# Side-chain substitutions in a minibinder against a DUF779 protein

The starting design is a helical minibinder of 79 residues that lays its second and third helices against its target, a bacterial DUF779 domain-containing protein.

Target sequence: MPANAGFVIEVDAAATAWLDTHKSQGPHVIRYDVHRCCGGGKICDVHVLEGARREEISNYVPAVLPDGTKIAIDPRAAARLPSRFRLTVRGLGRFKHLDLDLTGEQWGALLYD

Starting binder: DLLIKLLKKMKRILRRLRRRSRRLFRRVKYRFQRFVPEYLRRMRRRVRRGGGKDKKLKKKLLQYQEEYIDFYHFAKSMQ

A model of the two together, with the target as the first chain:
Amino acid sequence: MPANAGFVIEVDAAATAWLDTHKSQGPHVIRYDVHRCCGGGKICDVHVLEGARREEISNYVPAVLPDGTKIAIDPRAAARLPSRFRLTVRGLGRFKHLDLDLTGEQWGALLYD
Amino acid sequence: DLLIKLLKKMKRILRRLRRRSRRLFRRVKYRFQRFVPEYLRRMRRRVRRGGGKDKKLKKKLLQYQEEYIDFYHFAKSMQ
């Protein structure tokens, strides 16, 4: 699996400010979660997080942010993400968080394809 | 439009539920979210089967996708 191959990750002003003020003790990750219900169907969630455990991300795809910060991408998300994408900040107040800045069609590829 | 109205109504319902119970908010959110992605998957398949010839259906799909993604971000920010 090539290091930092295939992704150009941008950050907007909000994400830059977030990263400058929210250093964490763990790697940054893009996590892909699937929730299945007994009645069928699945719900996909994508989160940008800090502090993932090392064993959980051992098979993640490595990538680099513009400032050199490393990020790890769940292979299931990496398979569905565009090769070039931007990070931003969503949410209000204490619920602010890093997130992907994708088009509706690109989100669709992640969430329900 | 029925789906767009439903998504907006669900945002109001979820906002009220979040104040009362985080557990109830998540249960209702997940039950709702499992239906809309399935509907969108079927619609995408229908557009693809028609080779994209039905421009009206394709435009409606894009509109629904944008509205669902807005809902998704709303729900994620409230979690």

On binder helix 2, Tyr30, Gln33 and Arg34 cover the target's strand residue Ile43, while Pro37, Leu40, Arg41 and Arg44 gather around its loop residue Tyr112. Helix 3 also meets that tyrosine, then runs across the target's Trp107 to its strand at Asp45 to His47. Every structure and change in binding described here comes from prediction, not measurement.

## 1. Gln65Tyr

Binder Gln65, on helix 3, hydrogen-bonds to target Glu105 and Tyr112. The candidate with Gln65Tyr is predicted to be a weaker hit than the starting design, which remains the running best. It cannot be placed reliably on the target, so poor accommodation of the larger ring is only a guess.

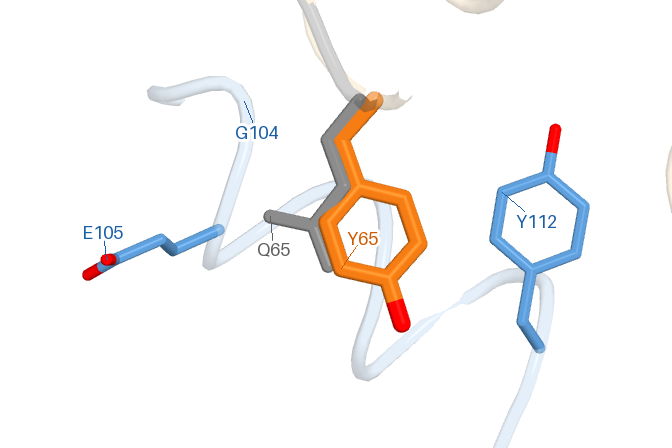
Gln65Tyr beside target Gly104, Glu105 and Tyr112, with the old side chain gray, the new one orange and target residues blue. In every panel, a dashed line is a polar contact in that particular model; the text goes by what most predictions agree on, which may be fewer bonds.

## 2. Glu38Arg

Binder Glu38, on helix 2, makes no consistent target contact. With Glu38Arg, the binder is predicted to bind more tightly and becomes the running best. The arginine only grazes target Gly41, so contacts do little to explain the gain; removing a negative charge may matter.

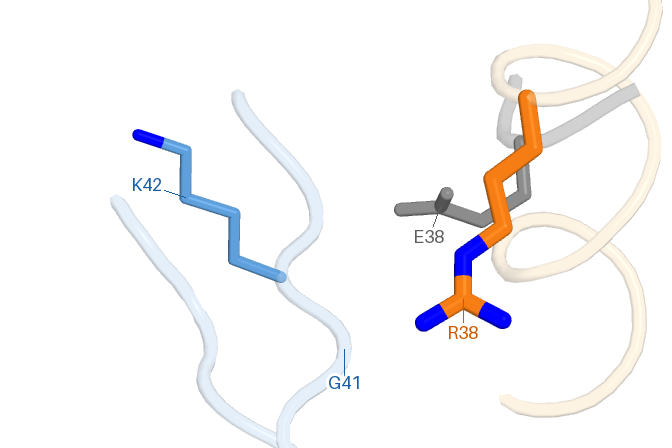
Glu38Arg with target Gly41 and Lys42.

## 3. Leu40Lys and Tyr72Arg

Binder Leu40, on helix 2, rests against target Tyr112. Binder Tyr72, on helix 3, lies against target Asp45, Trp107 and Leu111 and hydrogen-bonds to the Val46 backbone. With Leu40Lys and Tyr72Arg, the modelled association deteriorates sharply, and neither is kept. No trustworthy arrangement emerges. Both substitutions put charge against largely nonpolar surfaces, which is probably costly, but their effects cannot be separated.

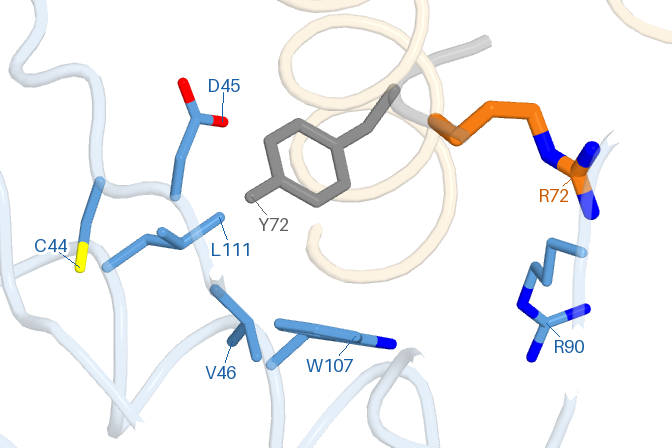
Tyr72Arg among target Asp45, Val46, Trp107 and Leu111.

## 4. Gln65Tyr alongside Arg38

Binder Gln65 still hydrogen-bonds to target Glu105 and Tyr112 in the running best, which now carries Arg38. Here Gln65Tyr reads as a large loss in predicted affinity. The binding geometry is again uncertain, but a rigid phenol probably cannot reproduce the bonds of a flexible amide.

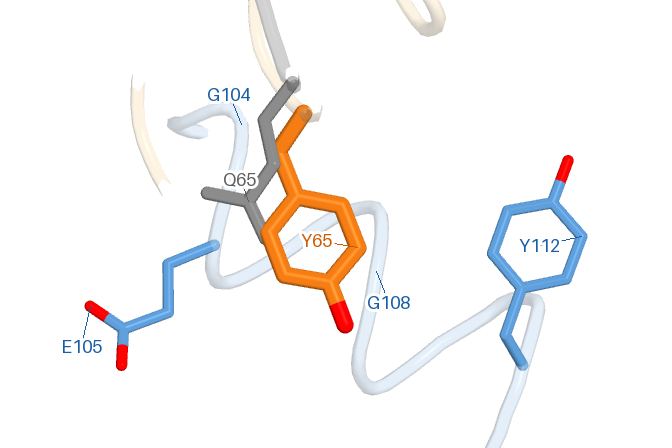
Gln65Tyr near target Glu105, Gly108 and Tyr112.

## 5. Arg44His

Binder Arg44, on helix 2, forms salt bridges with target Glu105 and Asp113 and touches Gly108 and Tyr112. Arg44His gives a weaker predicted hit than the running best and is set aside. The histidine makes no lasting contact, and binder Gln65 loses its bond to target Glu105. Short and mostly neutral, histidine is probably a poor partner for these acids.

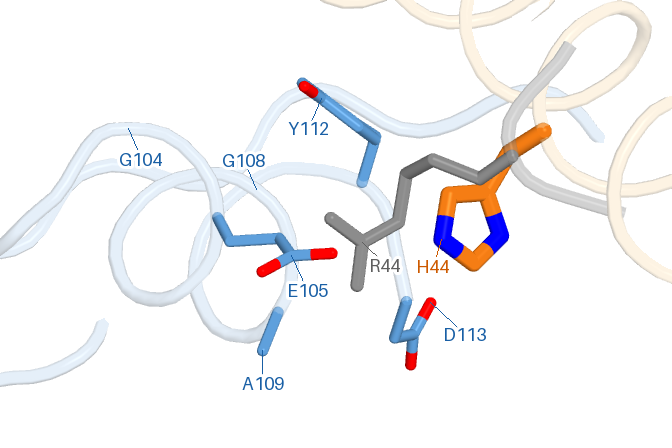
Arg44His with target Glu105, Gly108, Tyr112 and Asp113.

## 6. Arg44Lys

The same binder arginine, bridging target Glu105 and Asp113, now becomes lysine. With Arg44Lys, the binder is expected to bind about as before, so arginine stays. Lysine keeps the salt bridge to target Asp113, although binder Gln65 loses its hydrogen bonds. Set beside histidine, this suggests that a positive charge on a long side chain matters more than arginine's particular shape.

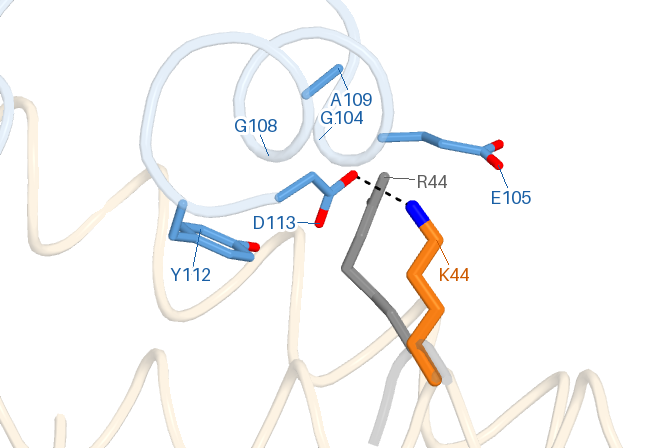
Arg44Lys with target Glu105, Gly108, Tyr112 and Asp113.

## 7. Arg38Lys

Binder Arg38 just brushes target Gly41. With Arg38Lys, the computed association seems to hold, and the running best is unchanged. Lysine makes the same faint contact, consistent with charge counting for more than fit at this position.

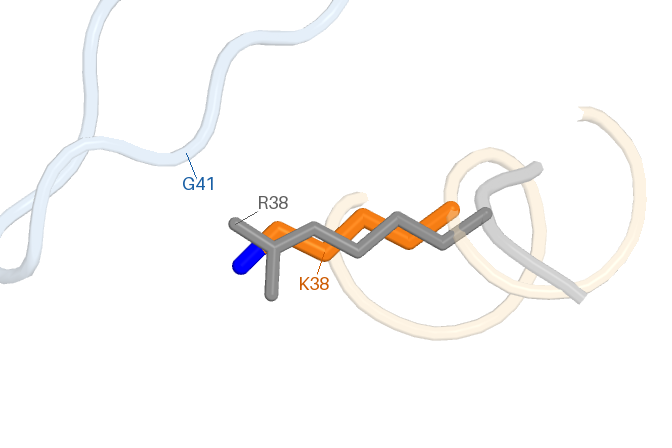
Arg38Lys beside target Gly41.

## 8. Gln65Ile

Binder Gln65, the hydrogen-bond partner of target Glu105 and Tyr112, becomes isoleucine. The prediction for Gln65Ile is a large loss in affinity, so glutamine stays. The model finds no dependable placement. Isoleucine's side chain cannot hydrogen-bond, and together with the tyrosine results this suggests a preference for a slender, polar residue.

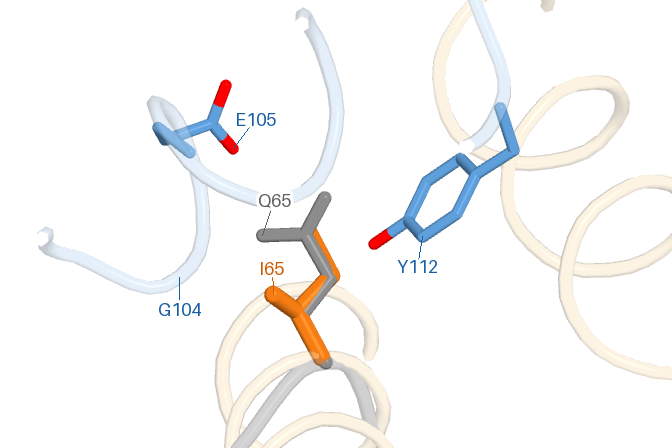
Gln65Ile, laid onto the earlier design's pose, with target Gly104, Glu105 and Tyr112.

## 9. Gln33Thr and Pro37Gln

On binder helix 2, Gln33 touches target Ile43 and Pro37 touches target Tyr112. The candidate with Gln33Thr and Pro37Gln is a far stronger predicted hit and becomes the running best.

Thr33 keeps the contact with target Ile43. Gln37 lies against target Ile43 and Tyr112 and hydrogen-bonds to the Cys44 backbone, while binder Arg41 gains a bond to the target's Leu111 backbone. Proline lacks the backbone NH that a helix uses for hydrogen bonding, so replacing it may also steady helix 2. Neither substitution is tested alone, however, so the credit belongs to the pair.

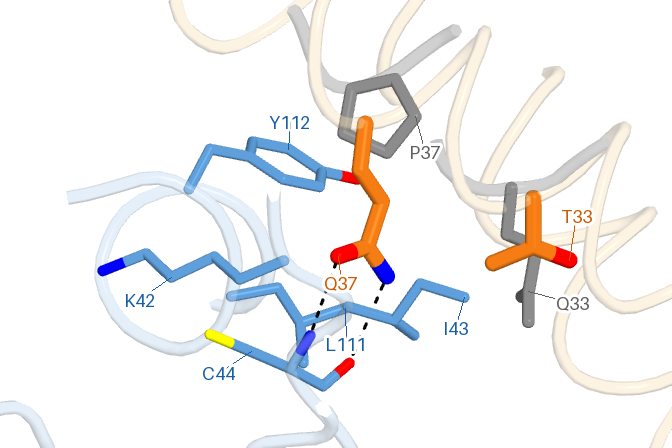
Pro37Gln and Gln33Thr with target Ile43, Cys44, Leu111 and Tyr112.

## 10. Arg44Ile and Arg48Pro

Binder Arg44 pairs with target Glu105 and Asp113, and binder Arg48, a turn further along helix 2, also pairs with that aspartate. With Arg44Ile and Arg48Pro, the binder is predicted to bind far more loosely, and both are dropped. Ile44 touches only target Tyr112, Pro48 has no stable partner, and the binder shifts, losing contacts with target Ile43. Lost salt bridges and a proline-distorted helix could both contribute.

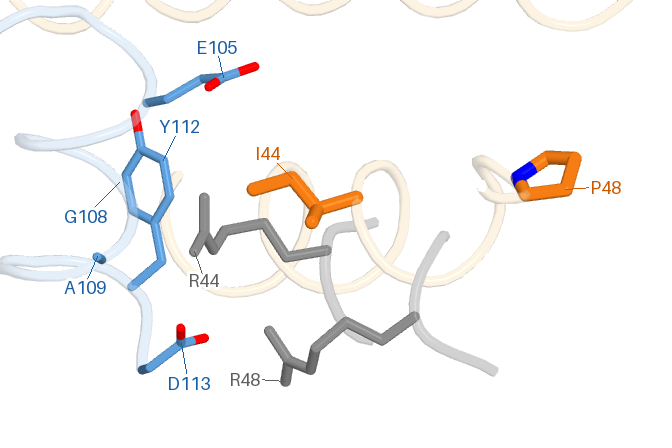
Arg44Ile and Arg48Pro with target Glu105, Tyr112 and Asp113.

## 11. Tyr30Ile

Binder Tyr30, on helix 2, leans on target Cys37 and Ile43. With Tyr30Ile, the modelled association appears about unchanged, and tyrosine is retained. Isoleucine still covers target Ile43, and binder Lys76 gains a salt bridge to target Asp45. Nonpolar contact without a ring may be enough here.

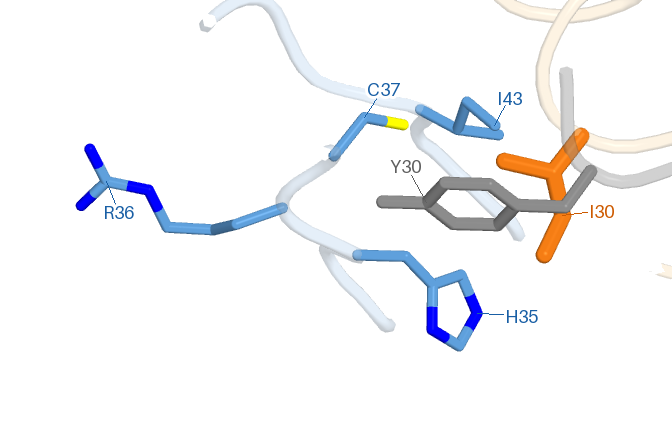
Tyr30Ile near target His35, Cys37 and Ile43.

## 12. Tyr72Asn

Binder Tyr72 sits against target Trp107 and Leu111 while hydrogen-bonding to Asp45 and the Val46 backbone. Tyr72Asn reads as a large loss in computed affinity and is not kept. Its contacts cannot be assigned with confidence. Asparagine is probably too small to span the site as a hydroxyl-tipped ring does, and the earlier arginine variant also lacks that ring.

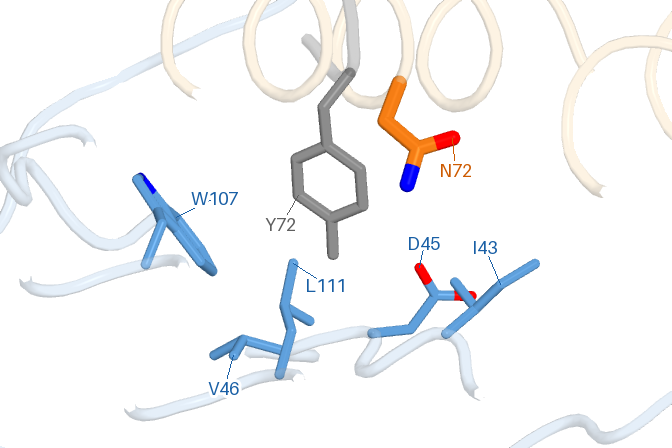
Tyr72Asn among target Asp45, Val46, Trp107 and Leu111.

## 13. His73Met

Binder His73, on helix 3, contacts target Arg90 and Trp107, hydrogen-bonding to the arginine. His73Met yields a weaker predicted hit than the running best, so histidine stays. Methionine keeps only the tryptophan contact, and the binder moves, bringing helix 1 against target Leu92 and Phe95 while helix 2 loses contacts. Histidine's polar ring may help fix the orientation.

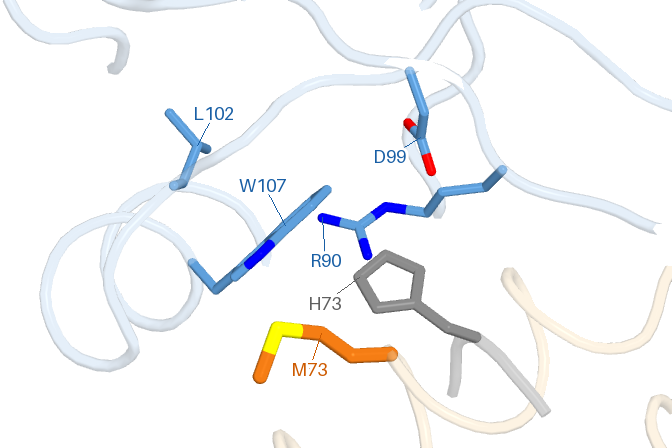
His73Met with target Arg90, Asp99, Leu102 and Trp107.

## 14. Arg41Tyr

Binder Arg41, on helix 2, hydrogen-bonds to the target backbone at Leu111 and Tyr112 and lies against the positively charged target Lys42. With Arg41Tyr, the binder is predicted to bind more tightly, making this the running best.

The binder repositions, with Tyr41 against target Gly40 and Gly41. Binder Gln37 trades its bond to the target's Cys44 backbone for bonds at Lys42 and Leu111, and binder Arg44 loses its bridge to target Glu105. Glycines leave backbone exposed for a flat ring to cover, and relief of charge repulsion may also help.

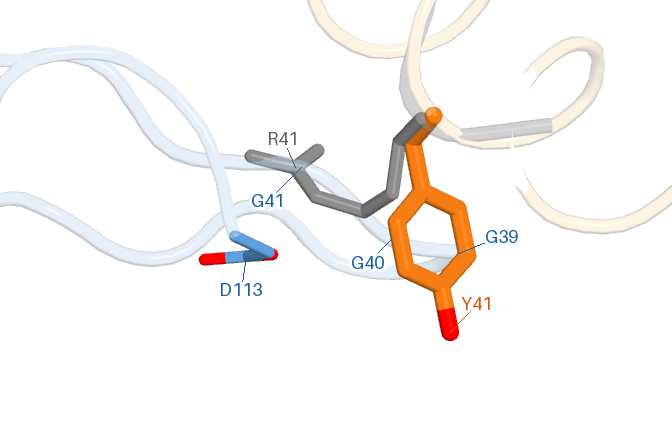
Arg41Tyr, with the old binder laid onto the new pose, near target Gly39, Gly40, Gly41 and Asp113.

## 15. Met78Ile

Binder Met78, late in helix 3, makes only glancing contact with target Phe95. With Met78Ile, the predicted association seems to hold, and methionine remains. Isoleucine has no persistent target contact, suggesting that this position contributes little.

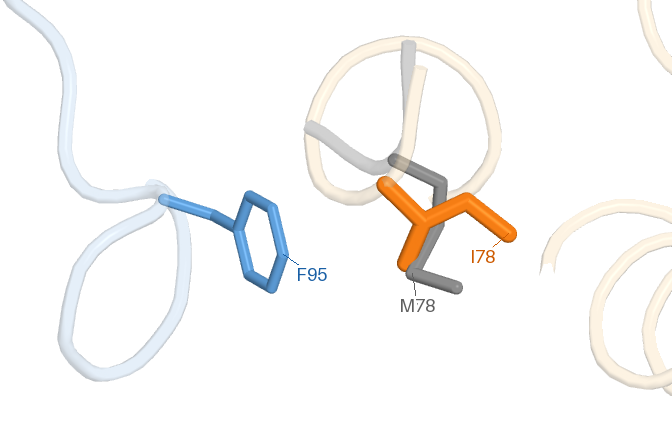
Met78Ile beside target Phe95.

## 16. Gln37Val

Binder Gln37 hydrogen-bonds to the target backbone at Lys42 and Leu111 and rests against Tyr112. Gln37Val is predicted to bring a large loss in affinity, so glutamine stays. Valine touches target Lys42 and Ile43 but makes neither bond. Like the original proline, it lacks a side-chain amide, which supports the inference that glutamine's hydrogen bonds matter here.

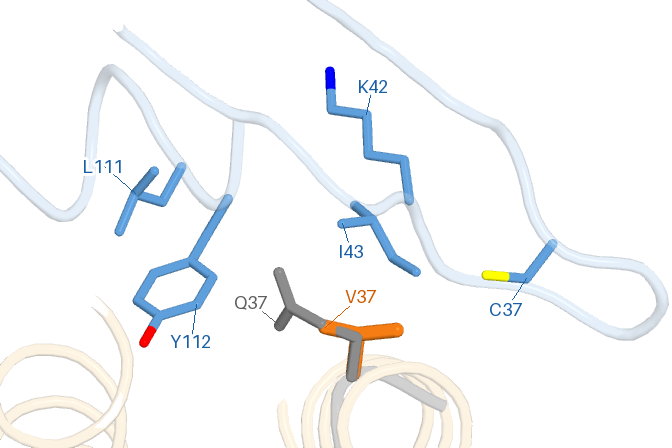
Gln37Val with target Lys42, Ile43, Leu111 and Tyr112.

## What this target wants from a binder

The best design overall carries Gln33Thr, Pro37Gln, Glu38Arg and Arg41Tyr. It is predicted to bind far better than the start, with a confidently modelled interface.

Final binder: DLLIKLLKKMKRILRRLRRRSRRLFRRVKYRFTRFVQRYLYRMRRRVRRGGGKDKKLKKKLLQYQEEYIDFYHFAKSMQ

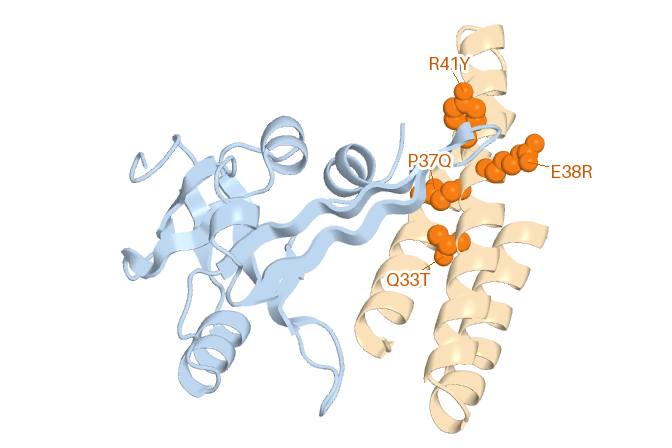
The whole final complex, with the target pale blue, the binder pale orange and side chains that differ from the start as orange spheres.

On binder helix 2, the predictions favor glutamine at 37 to bond with the target backbone, tyrosine at 41 over the target's glycines, and long, positive side chains at 38 and 44. The evidence for 44 predates the last repositioning, after which it simply rests on target Tyr112, as do binder Leu40, Tyr68 and Ile69.

On helix 3, they favor glutamine at 65, tyrosine at 72 to span the target's strand and helix, and histidine at 73 beside target Arg90 and Trp107. Binder Lys76 pairs with target Asp99 but is never varied. Binder positions 30 and 78 tolerate isoleucine.

The predictions argue against replacing the amides at 37 and 65 with branched hydrophobic groups, placing tyrosine at 65, or removing the ring at 72. Proline in helix 2 and a charge at 40 also look unfavorable, though that evidence comes only from paired substitutions.